# Fitting a nanobody to the helices and strand edge of a YafQ toxin

A lysine projects from a helix of the target, and the starting nanobody meets it with a pair of aspartates. Around it lie leucines, further charged residues and the edge of a β-sheet. The target is a YafQ family toxin from a type II toxin-antitoxin system in Prevotellaceae.

Target sequence: MELKVTTQFKKDLKRYKHHVNLMNSLEIVLCRLQEEGEVAPEYLPHPLRGDYKDCMECHVMDDFLLIWFDKSEPVIKLLRLGSHAELFGKGKKK

Starting nanobody: QVQLVESGGGLVQVGGSLRLSCVVSGSISRMDLMGWYRQAPGKRREMVADIILASATDYAGSVKGRFTISRDNAKKTSYLQMNNVKPEDTGVYYCRLESYDDYWGQGTQVTVSS

Here is the predicted structure of the unmutated complex.
């Protein structure tokens, strides 16, 4: 699979560049996603609905989520990285 | 002491190709985001290409389909393959590494001539 990023994902990533454990776990998750098109079951991957139709989500660690779009094979677009509150807000952020 | 050293710049004909290299020297634990930026005279420095972690990429719209970023982690090196170059690609090209700290190379000149 070919991984591509968005401007928003790069902003999300830079926000957490000092979070060593998150960056280490994220690298593991992304390596498998690139090689196999899926993440390991322990990261609890599942499809999203609504505004994130055709997107997947997983729990990279703690309350940190990765969101990606996987319906453009062989391309996977990395969309968001962040906590549940940050990404979905209290009902206001998409 | 981490340093980024660009190479491969120079003169190239319109429609030609050039490959830029950026070698990271020194002790560094992670190379999370490597990128290439460029600056033409009288313009601001702009992103050209980024490559992240497991080789996830992004490109400026003006270079999509013509430029390719890649990396070789064993050599601590980032590459920018520039194909079908245009006069507007002329400028100083800078390598950037964003990890714990933010590092820039000193730049390499690319000049596209007709």
């Amino acid at each position: 699979m070919e991984l591509k990023v968005t401007t928003q994902f790069k902003k999300d990533l830079k926000r957490y560049k000092h979070h060593v454990n998150l960056m280490n776990s994220l690298e593991i998750v992304l390596c498998r996603l690139q090689e196999e098109g899926e993440v390991a079951p322990e990261y609890l991957p599942h499809p999203l609905r609504g505004d994130y139709k055709d997107c997947m989500e997983c729990h990279v660690m703690d309350d940190f989520l990765l969101i990606w779009f996987d319906k453009s094979e062989p391309v996977i677009k990395l969309l968001r990285l962040g906590s549940h509150a940050e990404l979905f807000g209290k009902g206001k952020k998409k | 002491q981490v340093q980024l050293v660009e190479s491969g710049g120079g003169l190239v004909q319109v429609g030609g190709s050039l490959r830029l290299s950026c070698v990271v020297s020194g002790s560094i634990s992670r190379m999370d985001l490597m990128g290439w930026y460029r600056q033409a005279p009288g313009k601001r420095r702009e992103m050209v290409a980024d490559i992240i972690l497991a080789s996830a990429t992004d490109y400026a719209g003006s270079v999509k389909g013509r430029f390719t970023i890649s990396r070789d982690n064993a050599k601590k090196t980032s590459y920018l393959q520039m194909n079908n170059v245009k006069p507007e690609d002329t400028g100083v090209y800078y390598c950037r590494l964003e990890s714990y700290d933010d590092y820039w190379g000193q730049g390499t000149q690319v000049t596209v001539s007709s």

Numbering runs sequentially along each chain, without an antibody numbering scheme. All structures and reported effects come from computer modelling of the interface, not from measurement.

That lysine is the target's Lys10, paired with the binder's Asp50 and Asp58 in CDR2. The same loop runs alongside the target's Leu3 and Val5, while CDR1 faces Met23 and CDR3 reaches Lys14 and His18. Each trial makes a mutation in the parent sequence, the best design so far, and is compared with it.

## Trial 1: S55T

The binder's Ser55, in CDR2, only grazes the target's Leu3 and Gln34. With threonine here, predicted binding is essentially unchanged. The added methyl group accompanies closer contact with Gln34, apparently of little value, and serine stays.

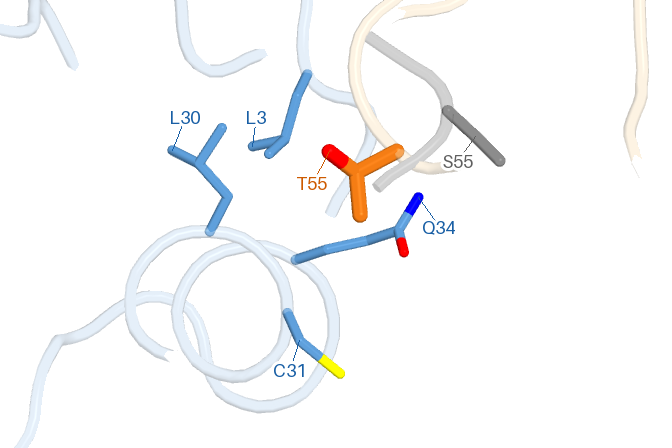
S55T near the target's Leu3 and Gln34, with the old side chain gray, the new one orange and target residues blue. Dashes in these pictures mark polar contacts in a single prediction; the description keeps to bonds found in a majority of the models.

## Trial 2: E98Y

Glu98 in the binder's CDR3 lies against the target's Lys14 and forms a salt bridge with it. Tyrosine brings a predicted loss. The ring merely brushes the target's Lys17, and the binder's Arg30 loses its hold on Met23. Removing the acid probably matters all the more because the binder's own positive Arg96 sits near Lys14.

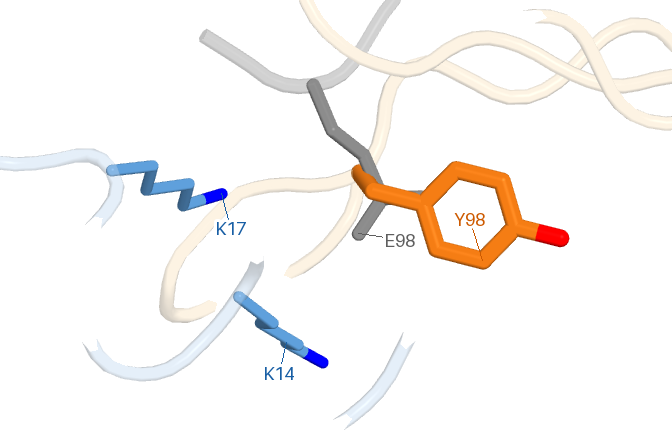
E98Y with the target's Lys14 and Lys17.

## Trial 3: L53I

The binder's Leu53, in CDR2, rests on the target's helical residues Leu26 and Glu27. When it becomes isoleucine, the modelled interface improves. The pose shifts and Ile53 meets the target's Leu30. In CDR1, Arg30 gives up Met23 and Asn24 to lean on Glu27, while Met31 reaches Leu26 and Glu27. Branching nearer the backbone may seat the loop better on this helix. L53I enters the parent sequence.

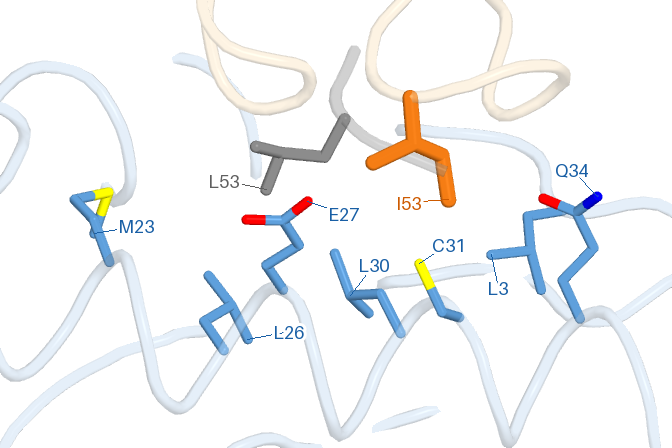
L53I beside the target's Leu26, Glu27 and Leu30.

## Trial 4: A56K

Ala56 in the binder's CDR2 sits against the target's strand residue Leu3. Lysine is expected to hurt badly. The variant has no reliable pose, so its contacts cannot be read. A long, charged side chain plausibly does not fit where a methyl group meets a leucine.

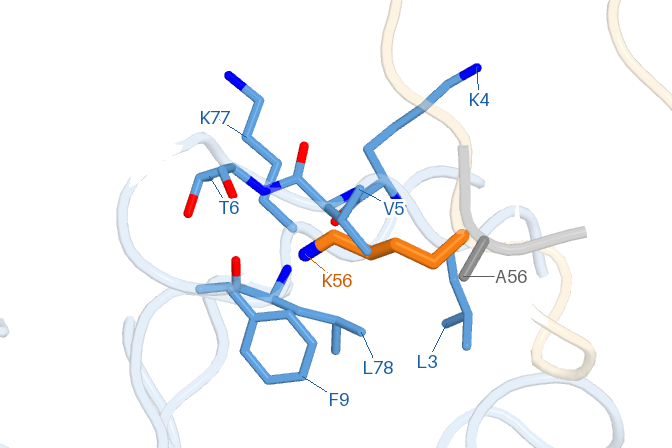
A56K laid onto the parent's pose, near the target's Leu3, Lys4 and Val5.

## Trial 5: D58N

The binder's Asp58 forms a salt bridge with the target's Lys10. Replacing it with asparagine, similar in shape but neutral, makes predicted binding weaker. Asn58 lies against the target's Val5 without the bridge, and the pose shifts, returning CDR1 toward Met23 and Asn24. The lost charge is the likeliest cause.

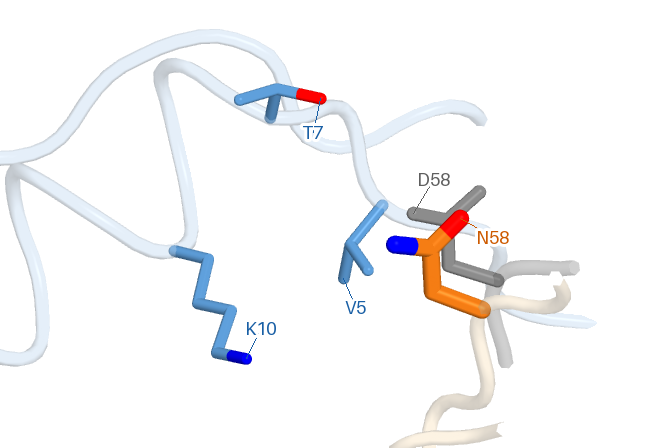
D58N with the target's Val5, Thr7 and Lys10.

## Trial 6: S55T

In the current parent sequence, the binder's Ser55 hydrogen-bonds to the target's Gln34. Threonine in this setting is predicted to impair binding. It touches Gln34 but lacks the hydrogen bond, perhaps because its methyl group turns the hydroxyl away. That would explain the contrast with trial 1, where there was no such bond to lose.

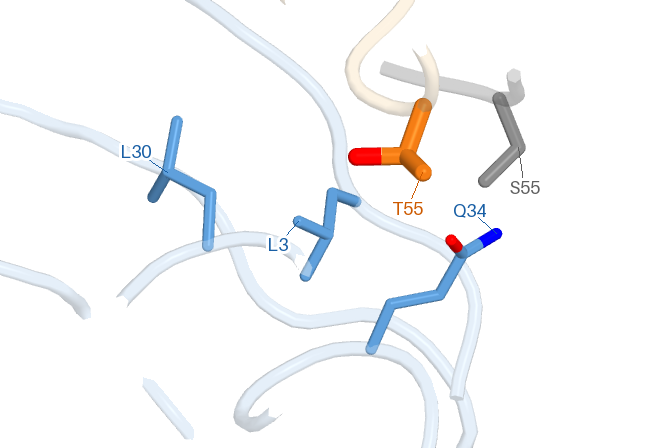
S55T beside the target's Leu3, Leu30 and Gln34.

## Trial 7: A54L

The binder's Ala54, in CDR2, has no consistent partner on the target in this parent. Leucine produces a large predicted loss. It only skims the target's Glu27 and Cys31, and the pose shifts, pulling the binder's Met31 off Leu26 and Glu27. A residue without contacts need not have room to grow, and the bulk may disturb how this turn sits.

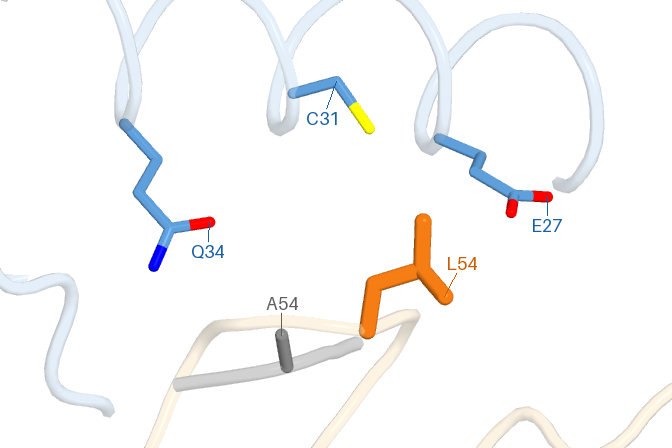
A54L near the target's Glu27, Cys31 and Gln34.

## Trial 8: I52L

Ile52 in the binder's CDR2 contacts the target's Leu13. With leucine, predicted binding is stronger. Leu52 spans Val5, Lys10 and Leu13, joining the target's strand to its neighbouring helix. The pose shifts too: the binder's Arg30 returns to Met23 and Asn24, Leu33 gains Leu13, and Met31 lets go. Leucine's more distant branch seems to fill this hydrophobic patch better, and I52L is carried forward.

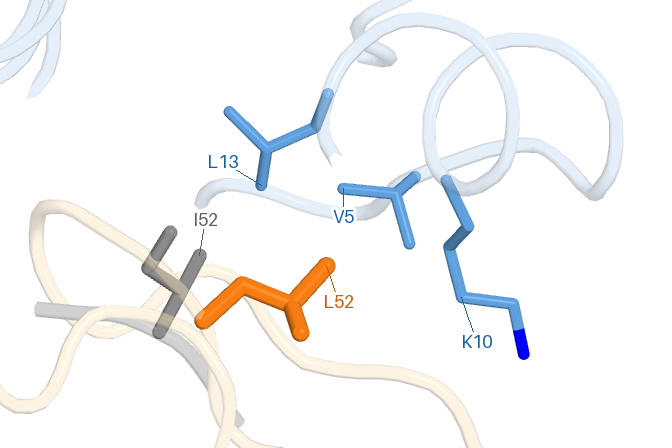
I52L among the target's Val5, Lys10 and Leu13.

## Trial 9: L52V

The binder's Leu52, lying across the target's Val5, Lys10 and Leu13, now becomes valine. The modelled interface deteriorates. Val52 scarcely reaches Val5 and Leu13, and the pose shifts, undoing the CDR1 contacts just gained. Valine is shorter than leucine and branches early like isoleucine, so the patch appears to need both reach and a suitable shape.

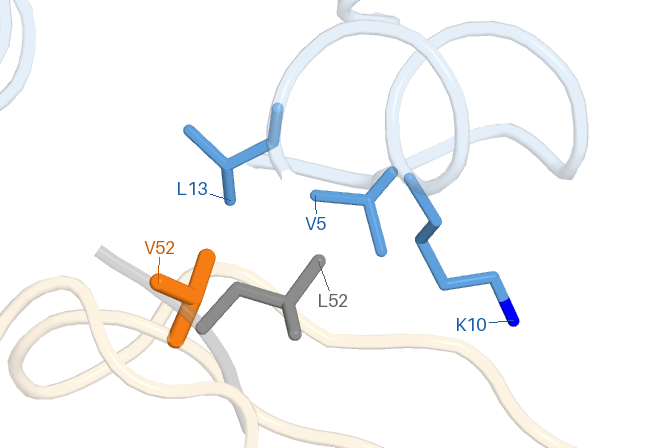
L52V with the target's Val5, Lys10 and Leu13.

## Trial 10: L33D

Leu33 in the binder's CDR1 covers the target's Leu13, Lys14 and Lys17. Aspartate is expected to hurt. Despite the nearby lysines, it forms no salt bridge and makes only glancing contact with Lys14. The binder's Arg30 and Ile53 also lose Met23. Leucine probably suits the hydrocarbon stems of these lysines better than a short acid suits their tips.

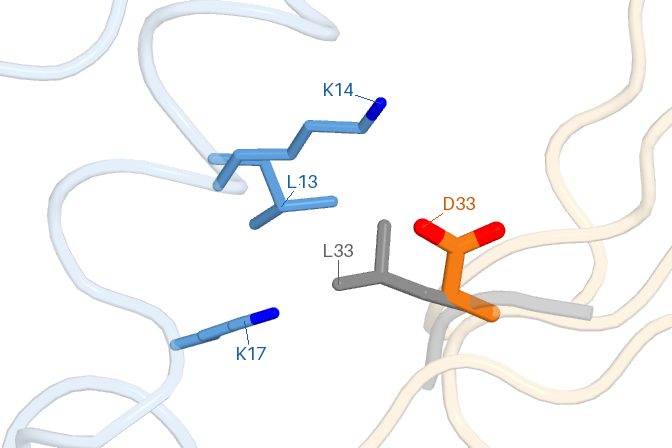
L33D facing the target's Leu13, Lys14 and Lys17.

## Trial 11: S99E

The binder's Ser99, in CDR3, lightly touches the target's loop residues Lys17 and His18. Glutamate leaves the modelled interface about as good as before. A backbone hydrogen bond to Lys17 appears, but no salt bridge, suggesting that the new charge goes unused. The parent sequence keeps serine.

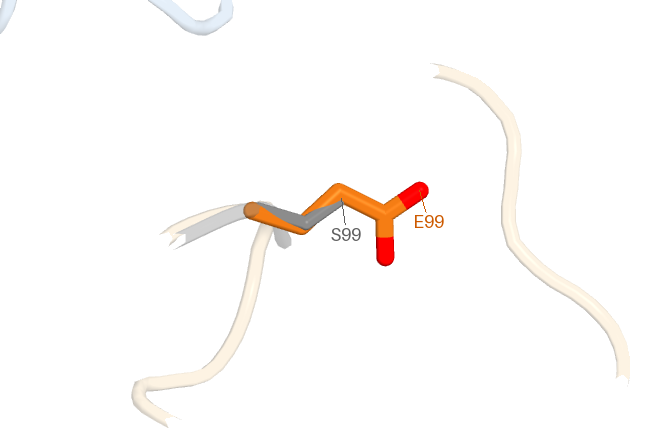
S99E, with no target residue close enough to be drawn.

## Trial 12: T57A

Thr57 in the binder's CDR2 makes a backbone-to-backbone hydrogen bond with the target's Leu3. The result of alanine is a predicted loss. The bond disappears, contact with the target's Leu3, Lys4 and Val5 is faint, and the pose shifts. Alanine has the same backbone groups, so threonine's preference for an extended strand may be what keeps them aligned.

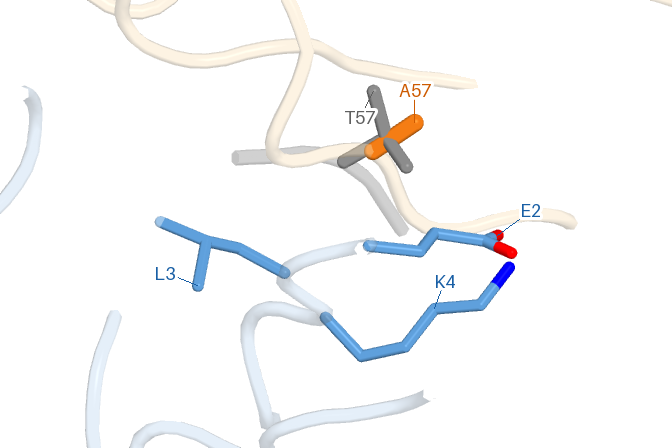
T57A alongside the target's Glu2, Leu3 and Lys4.

## Trial 13: A54D

The binder's Ala54 now rests on the target's Leu30 and makes a backbone hydrogen bond to Gln34. Aspartate is predicted to impair binding. The nanobody takes a different pose, with Asp54 against the target's Asp51 and hydrogen-bonded to its Tyr52. These contacts say little about the original site, but both leucine and aspartate are larger than alanine, which suggests limited room there.

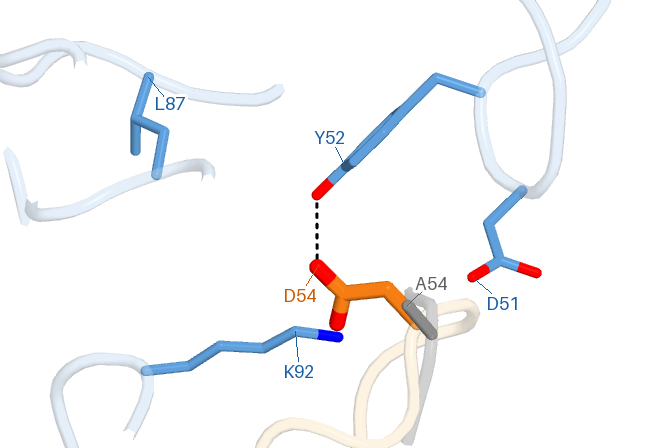
A54D with the old binder laid onto the new pose, near the target's Asp51 and Tyr52.

## Trial 14: I53L

The binder's Ile53 contacts the target's Leu13, Met23, Leu26 and Glu27. Restoring leucine makes no appreciable difference to predicted binding. Leu53 retains only Glu27, while the binder's Arg30 loses its hydrogen bond to Asn24 and Leu33 leaves Leu13 and Lys14. The contacts do not explain the tie. Isoleucine stays, although its earlier advantage may depend on the residue at binder position 52.

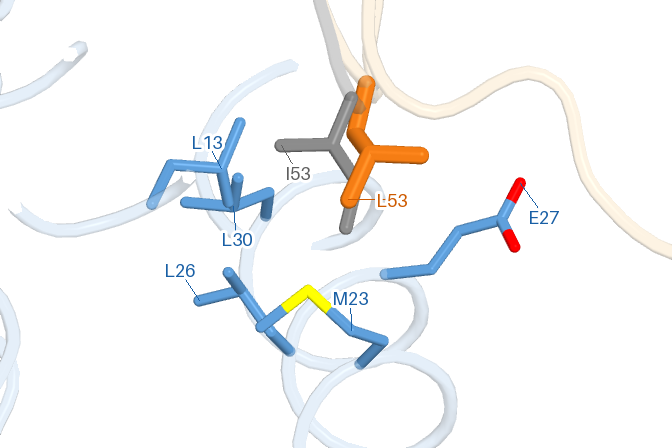
I53L among the target's Leu13, Met23, Leu26, Glu27 and Leu30.

## Trial 15: E98Y

In this parent, the binder's Glu98 forms salt bridges with the target's Lys14 and Lys17. With tyrosine, the modelled interface deteriorates sharply. The nanobody adopts another pose, in which Tyr98 hardly meets Lys17 and His18. The loss is larger than in trial 2, possibly because the acid now serves Lys17 as well.

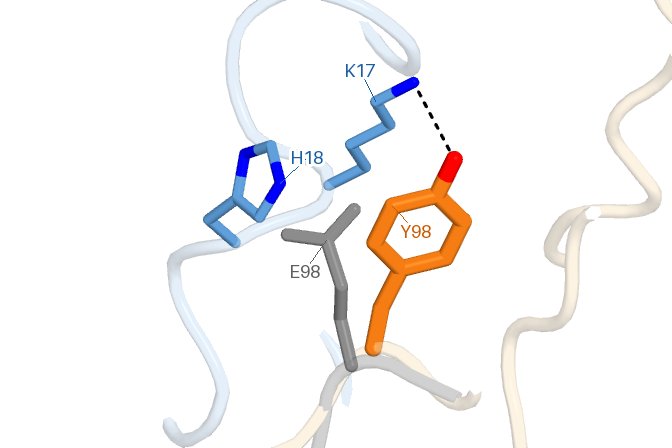
E98Y with the old binder laid onto the new pose, near the target's Lys17 and His18.

## Trial 16: S99R

The binder's Ser99 remains at the fringe of the target's Lys17 and His18. Predicted binding is weaker with arginine. It only grazes Lys17, and the binder's Leu33 loses Lys14. Since glutamate was tolerated, the problem may be added positive charge near a lysine-rich surface.

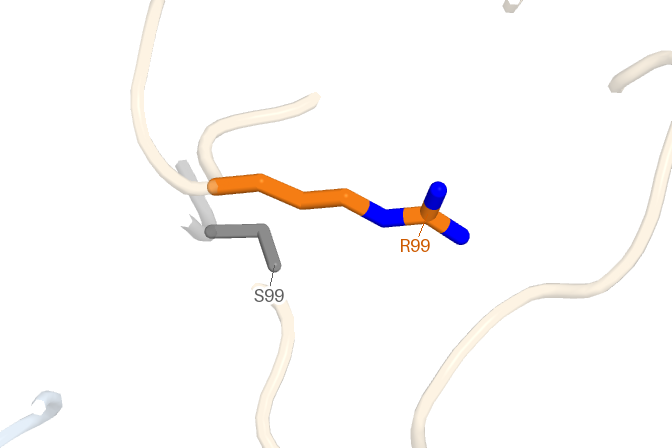
S99R, with no target residue near enough to be shown.

## Trial 17: S55L

Here the binder's Ser55 makes only slight contact with the target's Gln34. Leucine brings a large predicted loss. It reaches the target's Cys31 and Gln34, but the pose shifts, taking the binder's Arg30 off Met23 and Asn24, and Leu33 off Leu13. With threonine neutral at best, this turn seems to favor a small residue over extra contact.

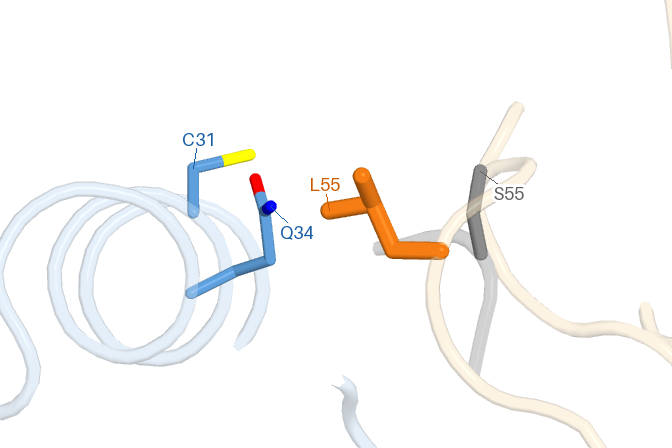
S55L against the target's Cys31 and Gln34.

## Trial 18: D32L

Asp32 in the binder's CDR1 sits just within reach of the target's Leu13 and Met23. Leucine is expected to help. It settles against Leu13, Lys17 and Met23, taking over much of the surface that its neighbour Leu33 now vacates. The binder's Leu52 also gains Phe9, Ala54 gains Cys31, and Tyr100 makes a backbone hydrogen bond to His18. Replacing an unpaired charge beside hydrophobic residues is the likely benefit, and D32L is kept.

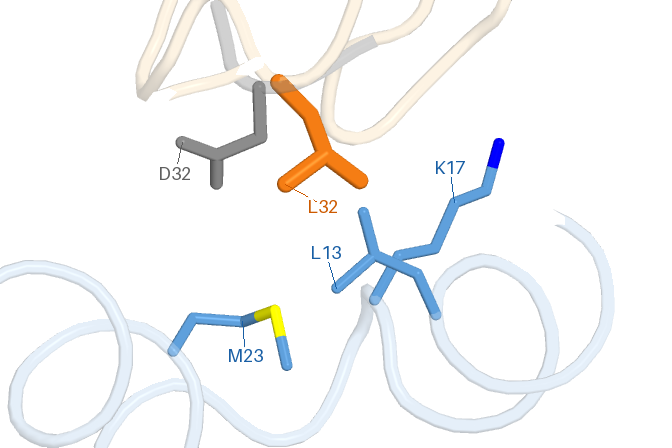
D32L among the target's Leu13, Lys17 and Met23.

## The resulting design

The best design overall carries D32L+I52L+L53I. Its interface is confidently modelled, and its predicted binding is far stronger than that of the starting nanobody.

Final sequence: QVQLVESGGGLVQVGGSLRLSCVVSGSISRMLLMGWYRQAPGKRREMVADILIASATDYAGSVKGRFTISRDNAKKTSYLQMNNVKPEDTGVYYCRLESYDDYWGQGTQVTVSS

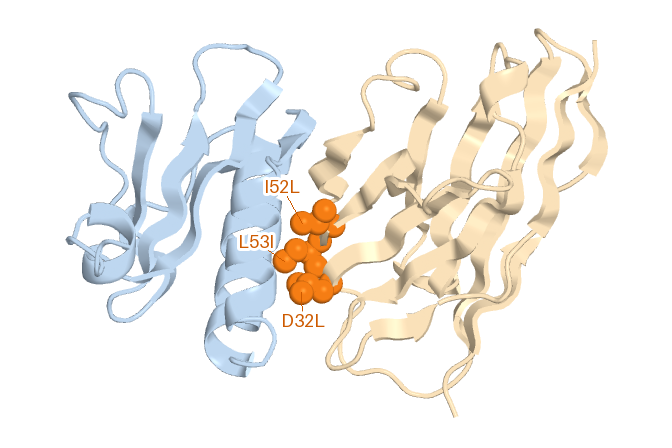
The final complex, with the target pale blue, the binder pale orange and side chains that differ from the start as orange spheres.

## What this target wants from a binder

The predictions favor a hydrophobic centre. Leucine at binder position 52 covers the target's Val5, Phe9, Lys10 and Leu13, while leucine at 32 joins Leu13 to Met23. Position 53 accepts isoleucine or leucine against the helix bearing Leu26 and Glu27. Valine at 52 and aspartate at 32 or 33 fare worse.

Around that centre, the models favor acids that reach the target's lysines, notably the binder's Asp58 for Lys10 and Glu98 for Lys14. The final model also pairs the binder's Asp50 with Lys10, Asp102 with Lys17 and Arg30 with Glu27, though no trial tests those positions. Arginine at binder position 99 is disfavored.

Along CDR2, the predictions favor small residues at 54 to 56, followed by Thr57, whose backbone pairs with the target's Leu3 and Val5. Bulk in this turn is the main thing to avoid: leucine at 54 or 55 and lysine at 56 each bring a large predicted loss.